# Recognizing a mixed polar and nonpolar surface on an N-acetyltransferase

The site on this Eubacteriaceae N-acetyltransferase posed a problem of mixed chemistry. Leucines and a methionine lay among small polar residues, arginines and glutamates, spread across strands, loops and helices. A binder had to cover nonpolar surface while accommodating charges and backbone groups that would otherwise be solvated by water.

The target sequence: MADIQFRPEEMRAVALDGEKVIGECKVSASGRLWLLTHTEVDPAYSGQGIAGKLVDCVVEAARARGLKIHPLCDYAQKRFAVTKAYADVAK

The starting antibody Fv: VH: EVQLVQSGAEVKKPGSSVKVSCKASGYDFNLKDTNWVRQAPGQGLEWMGEILPILDTTFYAQKFQGRVTITADKSTSTAYMELSSLRSEDTAVYYCARYVYLEAVPDNRDYWGQGTTVTVSS VL: DIQMTQSPSSLSASVGDRVTITCRISENAGKFVAWYQQKPGKAPKLLIYAATNLADGVPSRFSGSGSGTDFTLTISSLQPEDFATYYCQHFGEDTSTFGQGTKLEIK

Co-folded model of the target and the binder:
Amino acid sequence: MADIQFRPEEMRAVALDGEKVIGECKVSASGRLWLLTHTEVDPAYSGQGIAGKLVDCVVEAARARGLKIHPLCDYAQKRFAVTKAYADVAK
Amino acid sequence: EVQLVQSGAEVKKPGSSVKVSCKASGYDFNLKDTNWVRQAPGQGLEWMGEILPILDTTFYAQKFQGRVTITADKSTSTAYMELSSLRSEDTAVYYCARYVYLEAVPDNRDYWGQGTTVTVSS
Amino acid sequence: DIQMTQSPSSLSASVGDRVTITCRISENAGKFVAWYQQKPGKAPKLLIYAATNLADGVPSRFSGSGSGTDFTLTISSLQPEDFATYYCQHFGEDTSTFGQGTKLEIK
């Protein structure tokens, strides 16, 4: 099971299989807004819900900071469009 | 390396307009807001407004609403600030800047242009 | 309307002194406050971001504290190069405001 953590010094959530980074979700800060720019999972780990967990991790990190998120990448846009639980951070 | 390079000094008559440019390099200009700040001689810093190019979103300080227009050219990574109906009290150094609000990459450092002196006199 | 009051407006201090500058904001700013140093003829330079975090390349004698409405910049042991004007800045959702500045003179 992949370990999902937010790395503030890298401005991304990462998915780890042991020490190996197998996925990421990146943000760029612009004022009190995070732009969600990239979501990627190693194809060898596809179909396990890792991309959704990465976006969830970014959403929780933004909530903790009192920030809003604007999704820019295709995966994140689709995920935000269908996920009611993100409404409090969606902008 | 991150740089913000501004256009040169301007001397203007009252009632005219000035347009100052700010060319960014060394980072993704479209994903970062650019702020405009001025400082009259012997006075403090005064925030004028900002633009986020990817969203084409602008905000202006109330004091300048109606006189300031901030734009960006995404293809040249250049922000512009235009101030109209100039008065003598608009004599100031005008800066563009990229702030740090929370954690940022690659570093937690602000960047400022060199400043553009605008002198408004008859 | 957000009111920001920076105090004192000016002060004189000796090398080695501990200096404290305050910024009071009329509404809850959370941690969205920064502190800047500006020397004559130069652009401002960030010292502290997010109320308490030291910016990259800034000496550790600078520190920030506070949250909410009251914020403090401290210089623990004043050095000759710290002669400058200091500003706080609040980042609102759609606006930003600078304090009026504090001029620090070294005796």

Residues are numbered sequentially along each chain, not by an antibody convention. All structures were computer models, and all binding effects were predicted from them rather than measured. Each candidate was built on the running best and compared with it.

## CDR-H3 and the light-chain margin

The first candidate combined heavy-chain V105T with light-chain G92V. The valine had rested against target E10 and M11, while the glycine had grazed target R32. Predicted affinity fell sharply, and no reliable binding pose emerged. A hydroxyl beside the methionine or added bulk beside the arginine could have been responsible, but the pairing left the cause open.

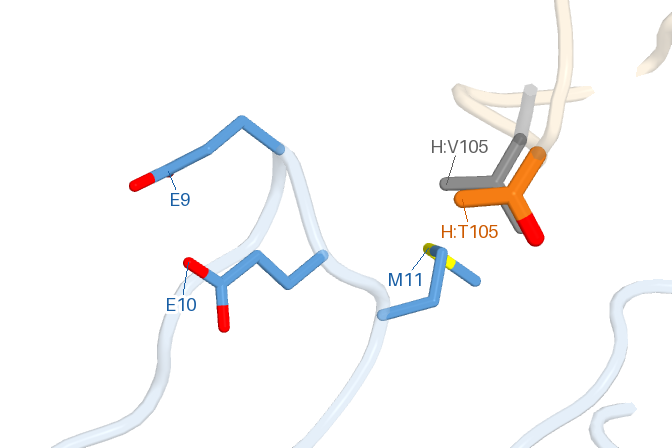
Heavy-chain V105T near target E9, E10 and M11, with the old side chain gray, the new one orange and target residues blue. These views use one predicted model apiece and draw its polar contacts as dashes; a bond that most other predictions lack is treated as absent in the text.

Heavy-chain Y101W enlarged an aromatic residue that lay against target G31. The modelled interface became neither appreciably stronger nor weaker, and tyrosine stayed. Tryptophan still covered G31, and heavy-chain D33 gained a hydrogen bond to target S30, but heavy-chain contacts with target S28, R65 and M11 lapsed. Glycine leaves its backbone exposed, and either flat ring could plausibly lie against it.

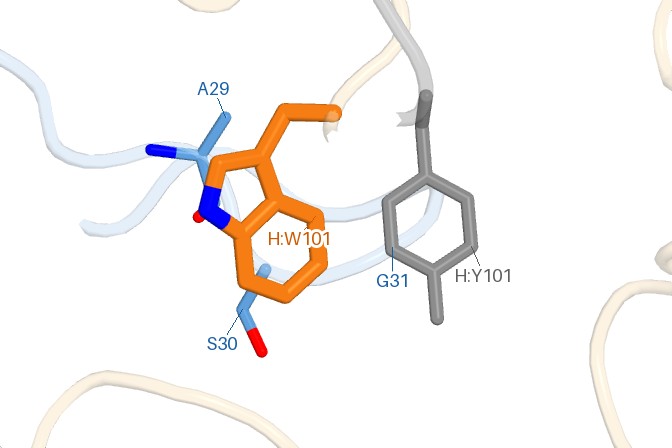
Heavy-chain Y101W beside target A29, S30 and G31.

## CDR-H1 and CDR-H2 along the strands

Heavy-chain I54S replaced an isoleucine that touched target L72. The predicted binding outlook was strongly negative, and the variant could not be placed with confidence. Small, polar serine probably gave up nonpolar packing that supported either the interface or the loop itself.

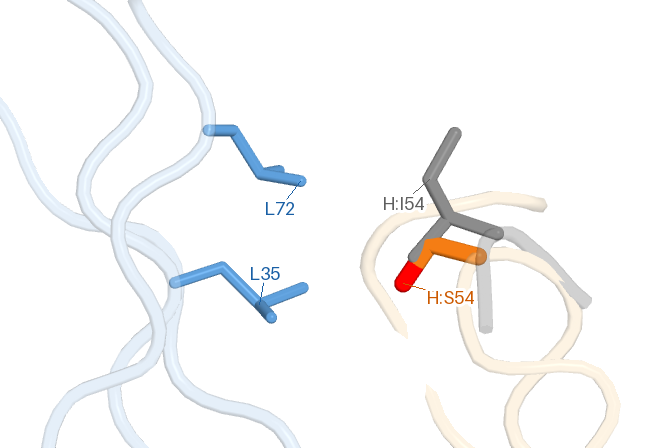
Heavy-chain I54S, laid onto the earlier design's pose, with target L35 and L72.

Heavy-chain D33T altered a residue that made a backbone hydrogen bond to target S30. With threonine installed, the antibody was predicted to be a superior binder, and it became the running best. Threonine only brushed target S30 and G31, and heavy-chain L31 lost its backbone hydrogen bond to target S28, so the contacts did not explain the gain. Removing a charge that was costly to desolvate may have helped.

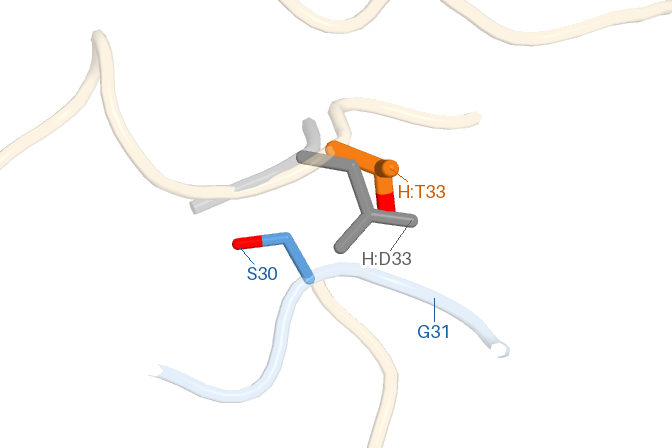
Heavy-chain D33T beside target S30 and G31.

Heavy-chain L55N exchanged a leucine lying against target H70 for an amide of similar size. The computed comparison heavily favored the running best, and the variant had no dependable pose. With target L33 and L35 nearby, asparagine was probably too polar for its surroundings.

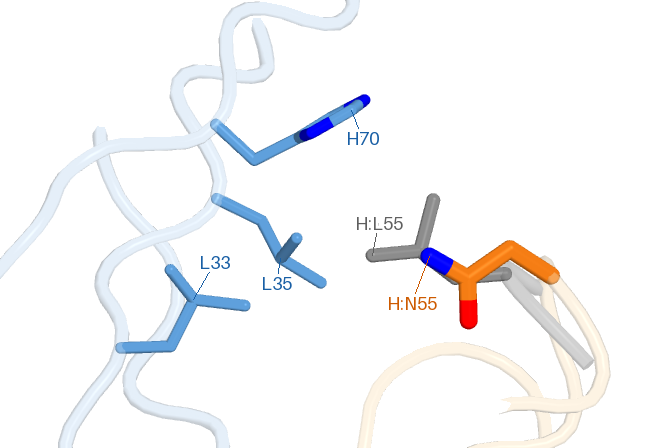
Heavy-chain L55N, laid onto the earlier design's pose, with target L33, L35 and H70.

## Around target M11 and the strand face

The next candidate paired heavy-chain Y99F and V105P. The tyrosine had no persistent target contact, and the valine touched target E10 and M11. Together the substitutions were predicted to stabilize the complex, and both were carried forward. Phenylalanine likewise made no steady contact, while proline settled against target E9 and M11, and heavy-chain E103 lost its salt bridge to target R65. Proline may have stiffened CDR-H3 while preserving nonpolar contact, although neither substitution was tested alone.

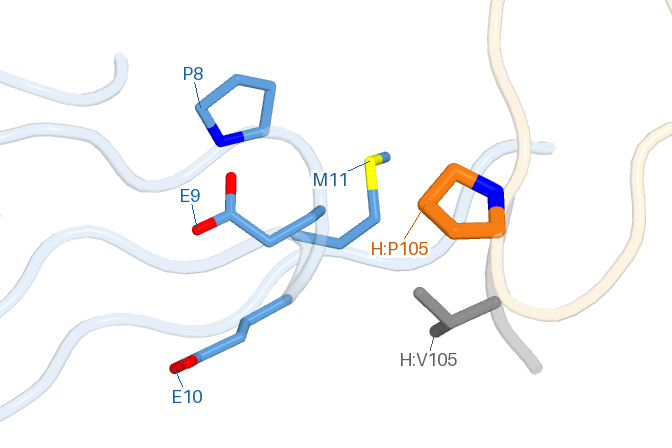
Heavy-chain V105P against target P8, E9, E10 and M11.

Heavy-chain L52E and P105R introduced charges where leucine had contacted target S30 and L35 and proline had contacted target E9 and M11. The variant's predicted affinity dropped steeply, with no credible pose. Glutamate could have been buried against L35, or arginine could have disturbed the loop, and their effects could not be separated.

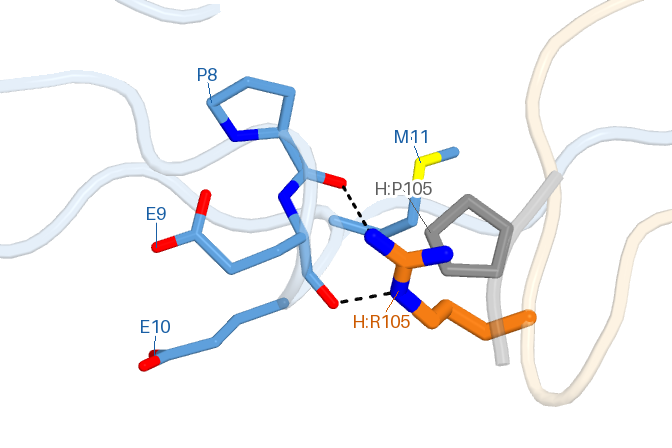
Heavy-chain P105R near target P8, E9, E10 and M11.

## The target's G31–R32 turn

Light-chain G92N added a side chain to the glycine that skimmed target R32. The modelled interface became weaker, and glycine was kept. The new residue made a backbone hydrogen bond to R32, and the salt bridge from heavy-chain E103 to target R65 returned. However, light-chain F91 lost its own backbone bond to R32, and light-chain D94 lost its salt bridge to target K91. Glycine may have permitted a loop shape that a side chain disturbed.

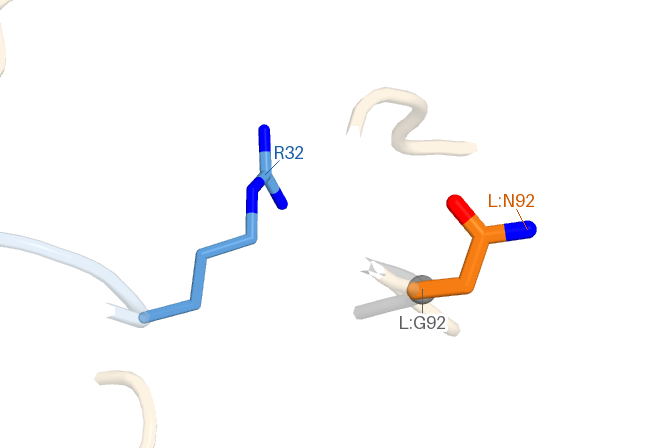
Light-chain G92N beside target R32.

Heavy-chain Y101L replaced the ring over target G31 with a branched aliphatic group. The computed outlook was negative, so tyrosine remained. Leucine touched target G31 and R32, but a backbone hydrogen bond that heavy-chain L31 had by then formed with target S30 disappeared. Since tryptophan had been tolerated, a broad aromatic face seemed to matter more than hydrophobicity alone.

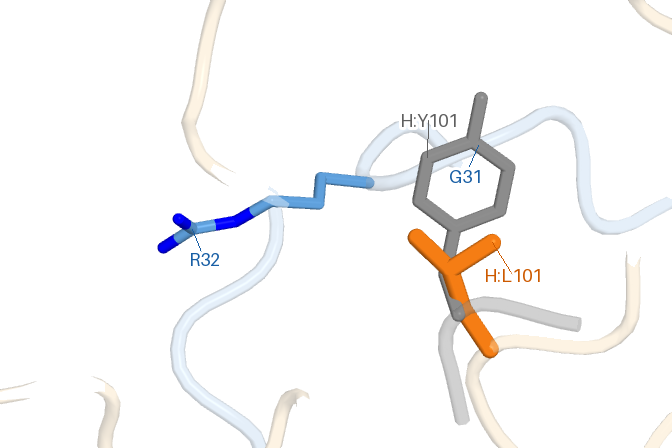
Heavy-chain Y101L beside target G31 and R32.

## Target A29 and the neighboring strands

Heavy-chain A104D changed an alanine that only just reached target A29. The resulting antibody was expected to bind better and became the running best. Aspartate made fuller contact with A29, and heavy-chain E103 again paired with target R65, although heavy-chain I54 left target L72. Aspartate formed no salt bridge with the target, so it may have helped through closer fit or by positioning its neighbor.

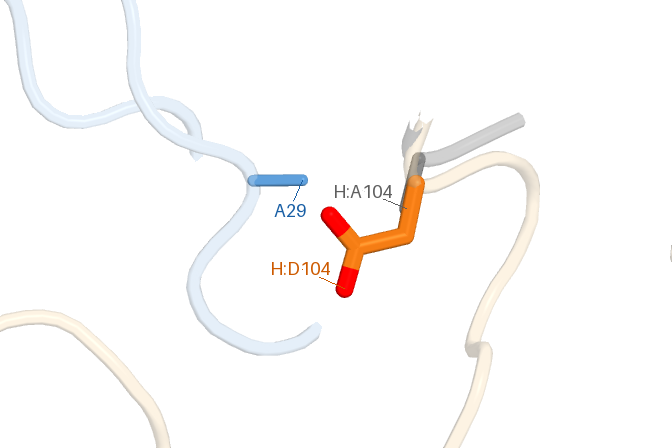
Heavy-chain A104D beside target A29.

Heavy-chain L55F enlarged the leucine, which now rested on target L35 and H70. The predicted advantage lay with the running best by a wide margin. Phenylalanine kept those contacts and reached target L72, as did heavy-chain I54. Heavy-chain E103 packed against target R65, while D104 on the same chain lost target A29. The ring may have shifted the pose despite touching more residues. With the asparagine result, this suggested a need for both leucine's shape and its nonpolar character.

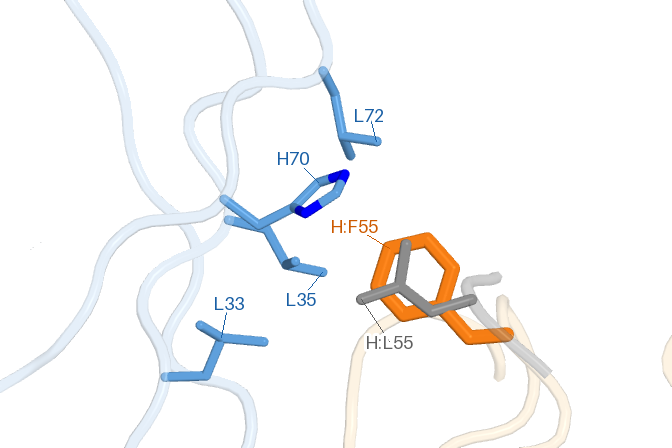
Heavy-chain L55F among target L33, L35, H70 and L72.

Heavy-chain K32V removed a lysine that hydrogen-bonded to the backbone of target A29. The substitution was predicted to destabilize the complex and was dropped. Valine made only glancing contact with target A29 and S30, and heavy-chain D104 also lost A29. The likely cost was the hydrogen bond, which a hydrocarbon side chain could not supply.

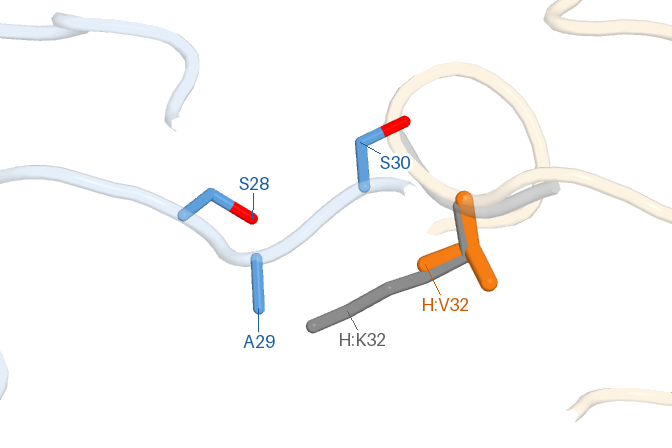
Heavy-chain K32V beside target S28, A29 and S30.

## The charged rim and the A29 backbone

Heavy-chain P105K put lysine in place of the proline against target E9 and M11. Predicted affinity decreased greatly. Lysine contacted target E10 and M11 and hydrogen-bonded to the E10 backbone, but formed no salt bridge. Heavy-chain L31 lost its bond to target S30, and heavy-chain D104 lost target A29. A long, flexible side chain apparently served this position less well than a compact ring, despite the nearby glutamates.

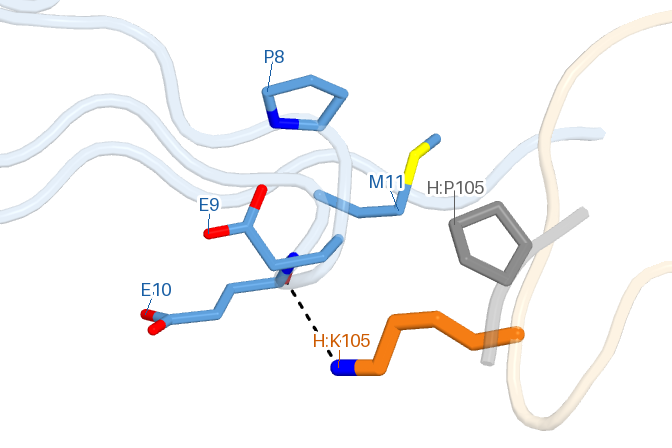
Heavy-chain P105K beside target P8, E9, E10 and M11.

Light-chain F91I and D94I were introduced together. The phenylalanine had packed against target R32 and made a backbone hydrogen bond to it, while the aspartate had paired with target K91. The modelled interface became much weaker. Light-chain I91 preserved both interactions with R32, and heavy-chain I54 regained target L72, but light-chain I94 found no lasting partner. The missing salt bridge was a plausible cause, though loss of the aromatic ring could also have contributed.

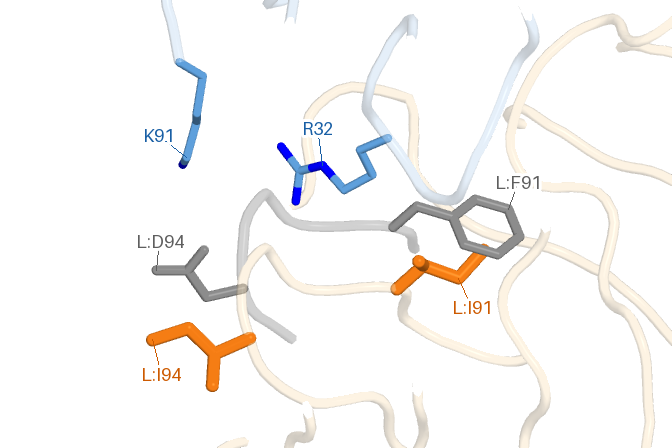
Light-chain F91I and D94I with target R32 and K91.

Heavy-chain K32L again replaced the lysine bonded to the target A29 backbone. Its predicted binding outlook was strongly negative. Leucine scarcely touched target A29 and S30. Within the heavy chain, D104 left A29 and took over the salt bridge to target R65 from E103, and P105 lost target E9. As with valine, the absent hydrogen-bond donor seemed to unsettle CDR-H3 as well.

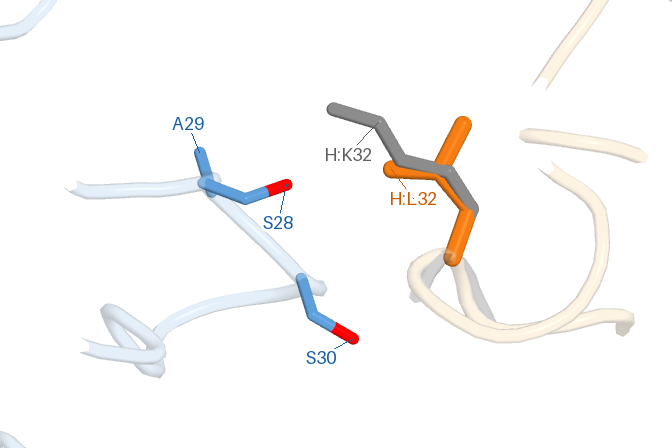
Heavy-chain K32L beside target S28, A29 and S30.

## What the site wanted from a binder

The best design overall carried heavy-chain D33T, Y99F, A104D and V105P. It had a confidently modelled interface and was predicted to bind far better than the starting antibody.

Its sequence: VH: EVQLVQSGAEVKKPGSSVKVSCKASGYDFNLKTTNWVRQAPGQGLEWMGEILPILDTTFYAQKFQGRVTITADKSTSTAYMELSSLRSEDTAVYYCARFVYLEDPPDNRDYWGQGTTVTVSS VL: DIQMTQSPSSLSASVGDRVTITCRISENAGKFVAWYQQKPGKAPKLLIYAATNLADGVPSRFSGSGSGTDFTLTISSLQPEDFATYYCQHFGEDTSTFGQGTKLEIK

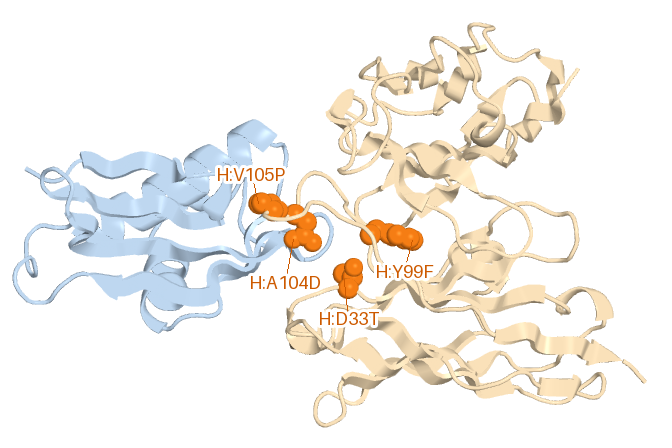
The final complex, with the target pale blue, the binder pale orange and side chains that differ from the start as orange spheres.

Along the target's strands, the predictions favored a hydrogen-bond donor at heavy-chain 32 for the A29 backbone, neutral threonine over aspartate at 33, and leucine at 55 against target L35 and H70. Heavy-chain L31 and L52 completed the cover of target S30 and L35. Isoleucine was preferred to serine at heavy-chain 54, although its contact with target L72 did not persist.

In CDR-H3, they favored an aromatic ring at 101 over target G31, aspartate at 104 beside target A29, and proline at 105 against target M11, the last introduced together with heavy-chain F99. Heavy-chain L102 packed against target R65 and L67, and heavy-chain E103 paired with R65. The favored light chain kept F32 and F91 against target R32, glycine at 92, and D94 opposite target K91.

The predictions argued against aliphatic replacements at heavy-chain 32 and 101, small polar residues at 54 and 55, a bulky ring at 55, long basic side chains at 105, and added bulk at light-chain 92. An extra contact was a poor guide to predicted binding when it came at the expense of interactions elsewhere.